Tuning a minibinder against a Caldisphaera DUF302 protein

The target was a DUF302 domain-containing protein from Caldisphaera: MIITYKSKYDFNELKIKLESSIIKKGMRIFSIIDHSKNAVSVGMKMNRSLLYIFGNPRNGTLLMYKDMRIGIILPLKILIWEDENKNLLISYFTIYETLKSFKLKDEELEIAKNIDINIIDILKDLGNEVDKLL

The starting design was a helical minibinder of 79 residues: SIEEYYEMLEDLFDNNPNPTEDDLLAVISEYMAKYKDGDQYDDETQAVLYLYVILTQGVMDGYSADELRDLLEEFKAEQ

Predicted starting complex, target first:
């Protein structure tokens, strides 16, 4: 499920707030992919769009011990992007519902649920929910 | 470099005896805009963000500029 929030901060402030919130939760940012720079590299235009690839390696390892294919679902992903009206948006790909199909025990499902709760708490501090995509 | 961020913080502390979280956000935002490429995430950027987290916690705990400066000096000594 993709949850989308509308940012109450401008682009530079939102980046700082998101990055510091990830660090404050004890997580690591593994990579940032700039989709608009990639579009320029092939001669095309795209509004600003940054994909954050991040997570907690301990939680990720614990889940992948149960099924290595979970490594397609992890690390966690948040997208900062601008829509056609220049609204600044934050989208999160939730993991709990996807991981339910992996026949995990209640212990591992609780880990996944708490991950989603922690990320949603970050999003609530950054803005207001405007959409869900299943 | 991270030394530019330290200098910007010292200037804030010299001119504001009780900085707010918004003041700290403005400083790190200016630093990032001047000295960092938004598509790179290196060890220096992580250190800057970690210091920002430490200082914002200090503000939440009611720290003055002088107490925030003490946190900055402790951070420098650990680098």
């Amino acid at each position: 499920m993709i949850i989308t929030y509308k940012s109450k901060y401008d682009f530079n402030e939102l980046k700082i707030k998101l990055e510091s919130s990830i660090i404050k939760k004890g997580m690591r940012i593994f990579s940032i992919i700039d989709h608009s720079k990639n579009a320029v590299s092939v001669g095309m235009k795209m509004n600003r769009s940054l994909l954050y690839i991040f997570g907690n390696p301990r939680n990720g390892t614990l889940l992948m011990y149960k099924d290595m294919r979970i490594g397609i679902i992890l690390p966690l992903k948040i997208l900062i992007w601008e829509d056609e009206n220049k609204n600044l948006l934050i989208s999160y790909f939730t993991i709990y519902e996807t991981l339910k199909s992996f026949k995990l025990k209640d212990e591992e499902l609780e880990i996944a649920k708490n991950i989603d709760i922690n990320i949603i708490d970050i999003l609530k501090d950054l803005g207001n929910e405007v959409d869900k995509l299943l | 470099s991270i030394e530019e961020y330290y200098e910007m913080l010292e200037d804030l502390f010299d001119n504001n005896p009780n900085p707010t979280e918004d003041d700290l956000l403005a400083v790190i935002s200016e630093y990032m805009a001047k000295y960092k490429d938004g598509d790179q995430y290196d060890d220096e950027t992580q250190a800057v963000l970690y210091l920002y987290v430490i200082l914002t916690q200090g503000v939440m705990d009611g720290y003055s500029a002088d107490e925030l400066r003490d946190l900055l000096e402790e951070f420098k000594a650990e680098q």

The site combined a helix and a neighbouring strand of the target. The helix displayed hydrophobic Ile16 and Ile23 among polar residues such as Glu13, Glu19, Ser20 and Lys24. The strand offered Ile29 and Ile32, with Lys37 a little further along the chain. The binder laid its second and third helices against the target helix, while the loop between them reached the strand and Lys37.

All structures were computed, and the effect of each sequence change was inferred from predictions rather than measured. Each variant was made from, and compared with, the current lead, meaning the best design up to that point.

1. S29H and Y41L changed a binder serine that grazed target Glu13 and Ile16, and a loop tyrosine that rested on target Ile29 and Ile32. Applied to the starting design, the pair was predicted to disfavor binding. No reliable pose emerged, so lost packing against the strand was only a possible cause.

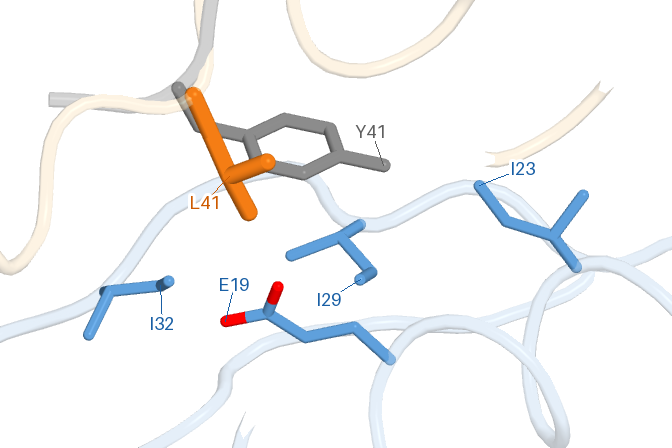
Y41L is shown with the old side chain in gray, the new one in orange, and target Glu19, Ile23, Ile29 and Ile32 in blue. In every panel, a dashed line is a polar contact in that particular model; the text counts only contacts that most of the models share.

2. M8K and F75A altered the binder's first and fourth helices, at positions with no steady target contact. After these mutations, the binder was predicted to bind more loosely, and it could not be placed with confidence. The contacts did not explain this, though removing two hydrophobic side chains may have unsettled the binder's own fold.

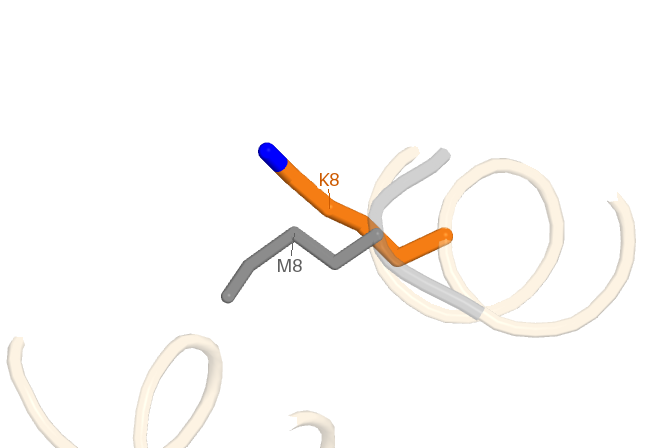
M8K is shown with no target residue close enough to draw.

3. L49W and Y52S were evaluated together in the third helix, where Leu49 had touched target Glu19 and Ile23, and Tyr52 target Ile16 and Ser20. This binder was predicted to bind far more weakly than the current lead. Its pose was uncertain, but crowding from tryptophan or a gap left by serine could have spoiled the fit.

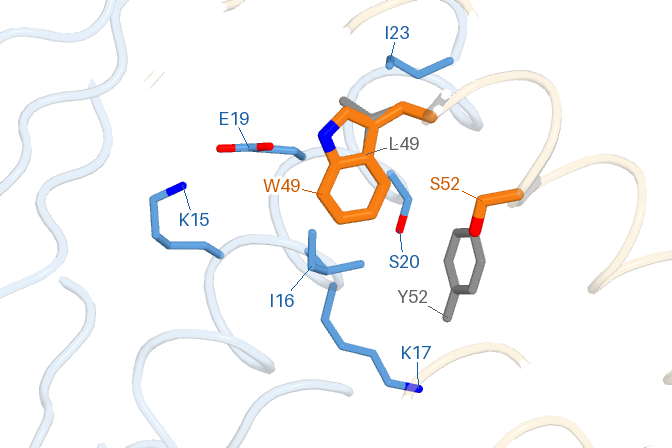
L49W and Y52S are laid onto the earlier design's pose, near target Ile16, Glu19, Ser20 and Ile23.

4. G38I replaced a loop glycine that brushed target Lys15, and Q46Y a third-helix glutamine that just reached target Ile23. Together they greatly strengthened predicted binding, and this variant became the current lead. Ile38 nestled against target Phe11, Lys15 and Leu50, with a backbone hydrogen bond to Lys15. Tyr46 covered target Ile23, and binder Asp39 gained contact with target Ile32. Both new side chains plausibly buried more hydrophobic surface, though their contributions could not be separated.

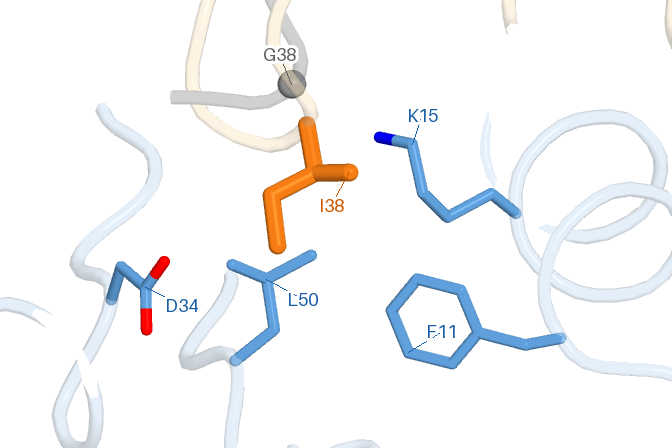
G38I is shown with target Phe11, Lys15, Asp34 and Leu50.

5. L49N and V53S put polar groups where Leu49 had met target Glu19 and Ile23, and Val53 target Ser20 and Lys24. Bearing these substitutions, the binder was expected to bind much less strongly. There was no dependable pose to inspect, but this face of the third helix probably needed its nonpolar surface.

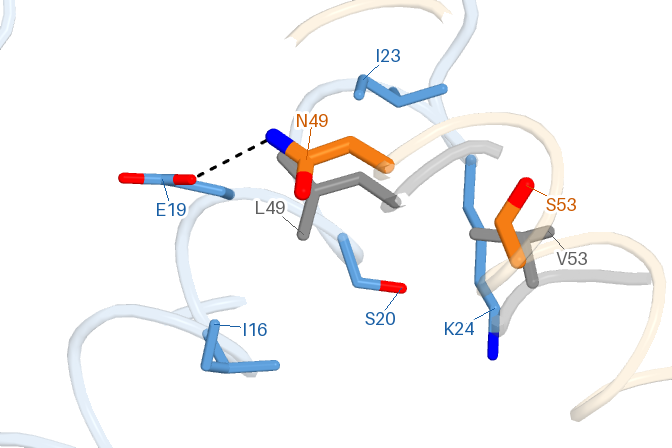
L49N and V53S appear beside target Glu19, Ser20, Ile23 and Lys24.

6. L25A and L49V shortened two leucines: Leu25, on the second helix against target Glu13, Ile16 and Lys17, and Leu49, against target Glu19 and Ile23. Afterwards, the modelled binder held on far more loosely than the current lead. Val49 kept its partners and added target Ser20, but Ala25 made no lasting contact, and binder Met32 came away from target Ile16. Thinner packing along the second helix was a likely contributor.

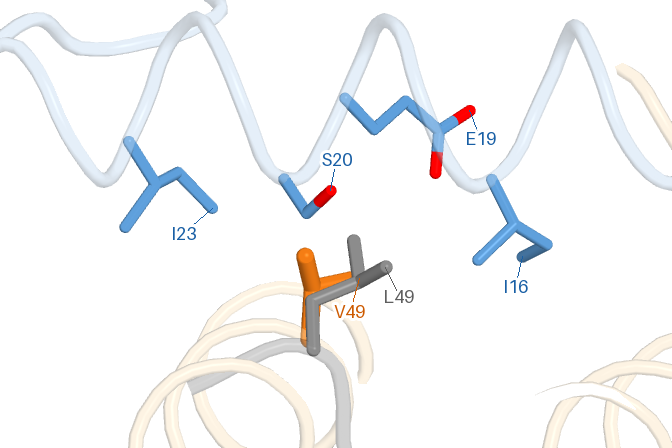
L49V is shown with target Ile16, Glu19, Ser20 and Ile23.

7. I28F enlarged a second-helix residue lying on target Ile16, while I38G removed the side chain touching target Phe11, Lys15 and Leu50. Applied to the current lead, they strongly disfavored predicted binding. No clear binding arrangement was found. Lost loop packing, a ring too bulky for position 28, or both could have been responsible.

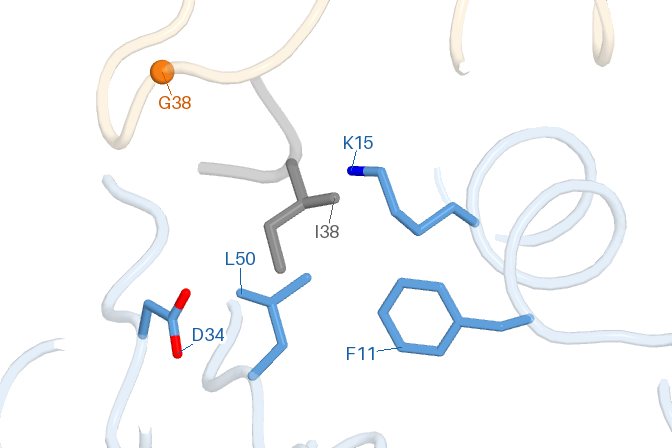
I38G is laid onto the earlier design's pose, with target Phe11, Lys15, Asp34 and Leu50.

8. I38G and Y41S changed two loop residues, the first contacting target Phe11, Lys15 and Leu50, the second target Ile29 and Ile32. After these mutations, the binder was expected to bind much more loosely. Neither new residue kept a steady contact, and binder Asp39 lost its salt bridge to target Lys37. This suggested that the loop's hydrophobic contacts also helped to position its charged residue.

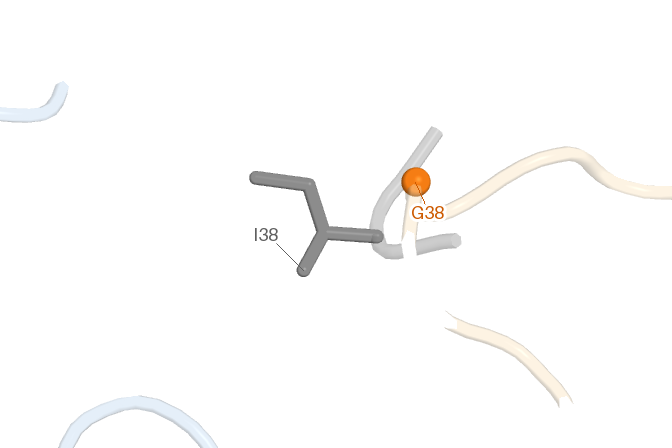
I38G is shown with the old binder laid onto the new pose and no target residue near enough to draw.

9. L25A and L49K were evaluated next, replacing the leucine on target Glu13, Ile16 and Lys17 and the one on target Glu19 and Ile23. This binder was computed to bind far more weakly than the current lead, with no trustworthy pose. Lysine might in principle have paired with target Glu19, but any such attraction apparently fell short of replacing two leucines.

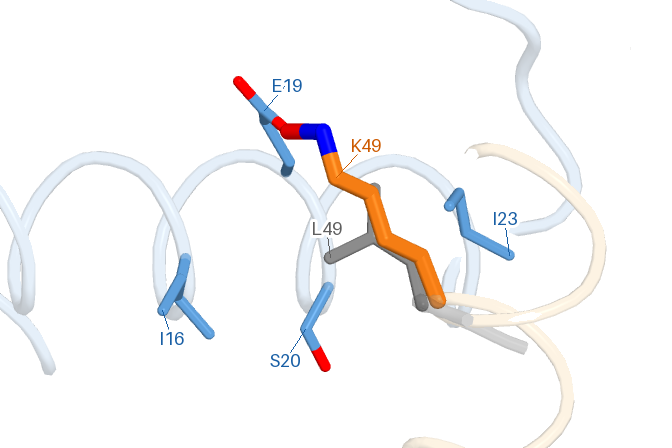
L49K appears with target Ile16, Glu19, Ser20 and Ile23.

10. L25A again trimmed the leucine on target Glu13, Ile16 and Lys17. Alongside it, D39N neutralized a loop aspartate that touched target Ile32 and paired with target Lys37, close to the like charge of target Asp34. The two mutations sharply weakened predicted binding. Ala25 lost its hold, while Asn39 lay against target Ile32 and Asp34 without a salt bridge. Any relief from repulsion seemed too small to offset those losses.

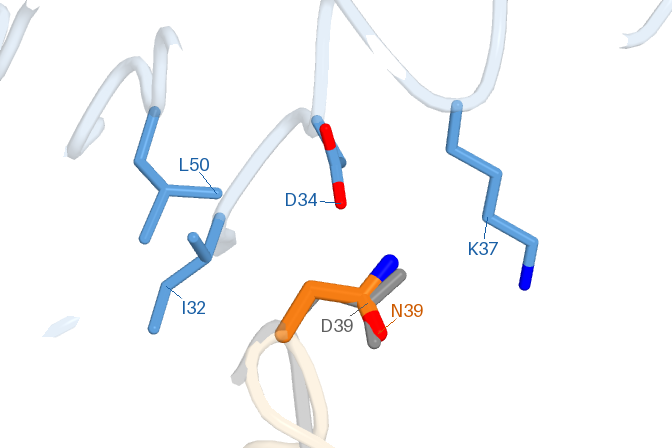
D39N is shown with target Ile32, Asp34, Lys37 and Leu50.

11. I28V, A33Y, L49H and Y50W came together. Ile28 had leaned on target Ile16 and Leu49 on target Glu19 and Ile23, while Ala33 and Tyr50 only skimmed target Asn12 and Ile23, respectively. Bearing all four, the binder was predicted to bind much less strongly, and in a different pose. Val28 stayed on target Ile16, Tyr33 had no steady partner, and Trp50 met target Ser31 and Ile32. His49 touched target Lys15 and Ile16 and hydrogen-bonded to target Glu19. These new contacts apparently made a poor substitute for the earlier fit.

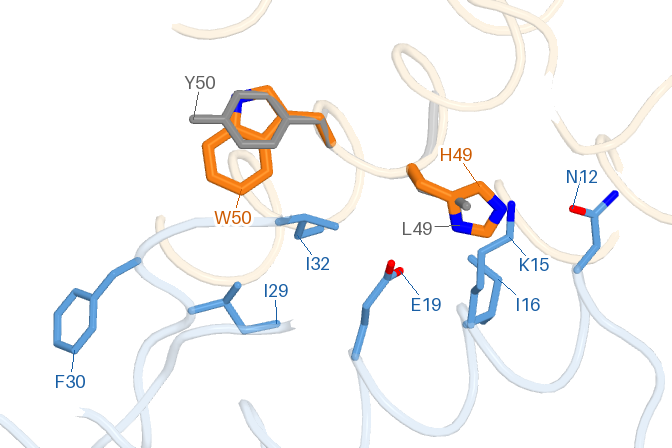
L49H and Y50W are shown with the old binder laid onto the new pose, near target Lys15, Ile16, Glu19 and Ile32.

12. Q40Y and Y41V changed adjacent loop residues, of which Gln40 had grazed target Ile32 and Tyr41 had covered target Ile29 and Ile32. Afterwards, the binder was expected to hold on more loosely than the current lead. Tyr40 scarcely reached target Ile32, and Val41 only brushed target Glu19, Ile29 and Ile32. Binder Tyr46 gained a hydrogen bond to the backbone of target Ile29, but binder Ile38 left target Phe11. The loop probably sat less snugly in this combination.

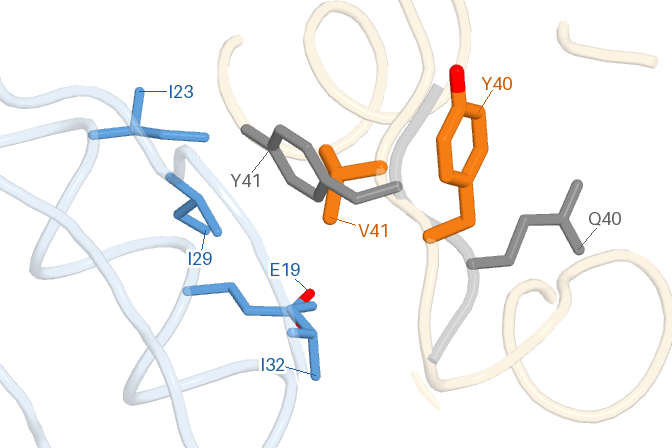
Y41V and Q40Y appear with target Glu19, Ile23, Ile29 and Ile32.

13. I38V took one carbon from the side chain on target Phe11, Lys15 and Leu50, and M60E replaced a third-helix methionine that just reached target Lys24. Applied to the current lead, the pair favored predicted binding, and both were carried forward. Val38 kept the same partners and backbone hydrogen bond, while Glu60 remained at the fringe. The contacts did not explain the gain, although longer-range attraction to target Lys24 may have helped.

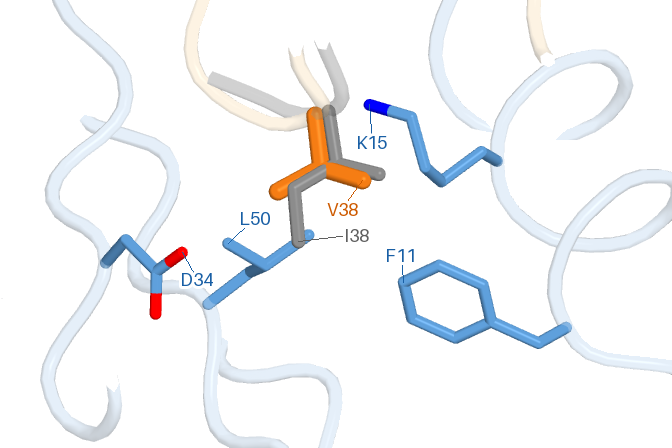
I38V is shown with target Phe11, Lys15, Asp34 and Leu50.

14. L25M, A33E, Y41V and Q57D were combined. Leu25 had touched target Glu13, Ile16 and Lys17, Ala33 had skimmed target Asn12, Tyr41 had rested on target Ile29 and Ile32, and third-helix Gln57 had no steady partner. After these mutations, the binder was predicted to bind tighter, and it became the current lead. Met25 and Glu33 matched the old contacts, Val41 settled against target Ile29, Ser31 and Ile32, and Asp57 formed a salt bridge with target Lys24. Binder Met32 and Val38 lost contact with target Ile16 and Phe11, respectively, but binder Asp39 no longer sat close to target Asp34. Better charge pairing was a plausible reason for the gain. Y41V had also appeared in variant 12, so its own effect remained unclear.

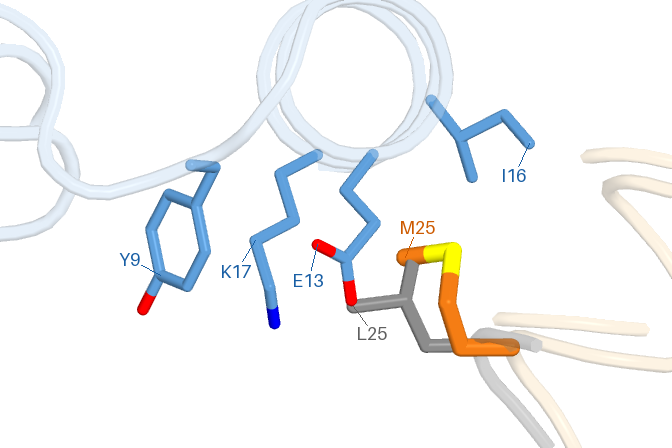
L25M appears with target Tyr9, Glu13, Ile16 and Lys17.

15. I28F, V38G, L49F and F75A were evaluated together. Ile28 had contacted target Ile16, Val38 target Lys15 and Leu50, and Leu49 target Glu19 and Ile23, while Phe75 had no regular target contact. This binder was predicted to bind far more weakly than the current lead, and its placement was unresolved. Crowding by the new rings, lost loop packing and a disturbed fold were all possible causes.

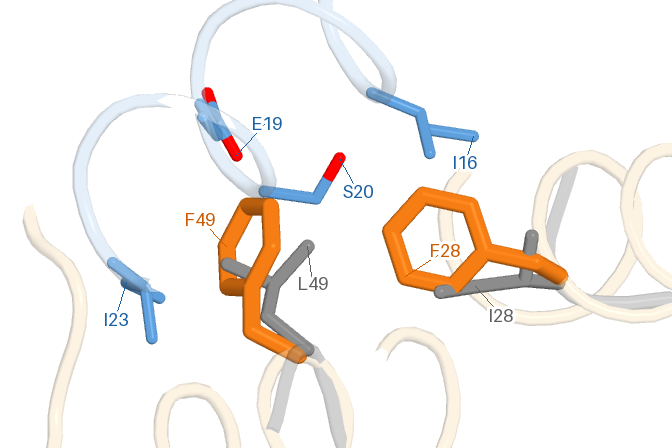
L49F and I28F are laid onto the earlier design's pose, with target Ile16, Glu19, Ser20 and Ile23.

16. V41M and V53E replaced one valine lying on target Ile29, Ser31 and Ile32 and another on target Ser20 and Lys24. The pair greatly weakened predicted binding. Met41 traded target Ser31 for Glu19, while Glu53 kept its packing and added a hydrogen bond to target Ser20 and a salt bridge to target Lys24. The contacts alone did not account for the drop. Stripping water from a partly buried glutamate may have cost more than its new bonds repaid, or methionine may have fitted the strand less well.

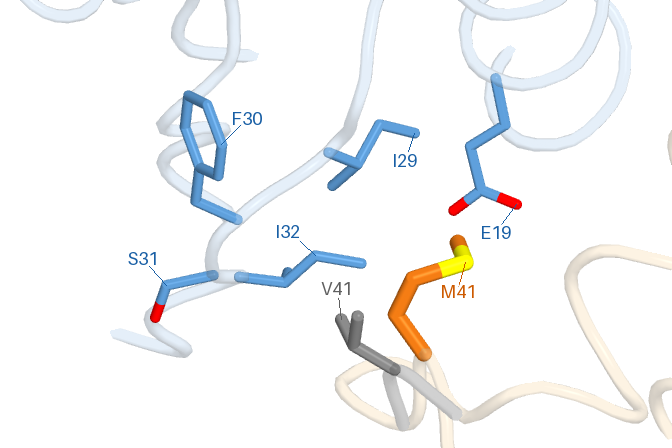
V41M is shown with target Glu19, Ile29, Phe30, Ser31 and Ile32.

The best design overall was variant 14, which was predicted to bind far more strongly than the start and differed from it by L25M, A33E, G38V, Y41V, Q46Y, Q57D and M60E.

Its sequence was: SIEEYYEMLEDLFDNNPNPTEDDLMAVISEYMEKYKDVDQVDDETYAVLYLYVILTDGVEDGYSADELRDLLEEFKAEQ

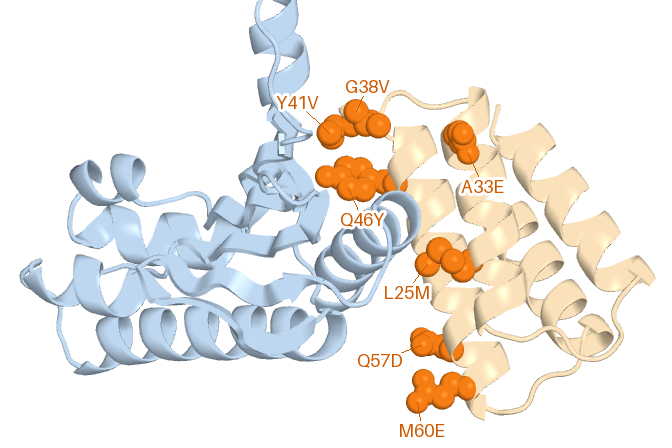
The final complex is shown with the target in pale blue, the binder in pale orange, and side chains that differ from the start as orange spheres.

Against the target helix, the predictions favored a hydrophobic binder face. Leucine or methionine at position 25, Ile28 and Tyr52 gathered around target Ile16. Binder Tyr46 and Leu49 covered target Ile23, and Val53 lay on target Ser20 and Lys24. In the binder loop, they favored valine or isoleucine at 38, against target Lys15 and Leu50, and a side chain at 41 that packed against the strand, either tyrosine or, in the final context, valine. Acidic binder residues suited the surrounding target lysines, with Glu21 pairing with Lys17, Asp39 with Lys37 and Asp57 with Lys24.

The predictions disfavored variants with alanine at binder position 25, glycine at 38, phenylalanine at 28, serine at 52, a polar residue at 53 or any tested replacement of Leu49. Because every variant carried several mutations, these preferences were inferred from combinations, and those that recurred, at positions 25, 38 and 49, had the most support.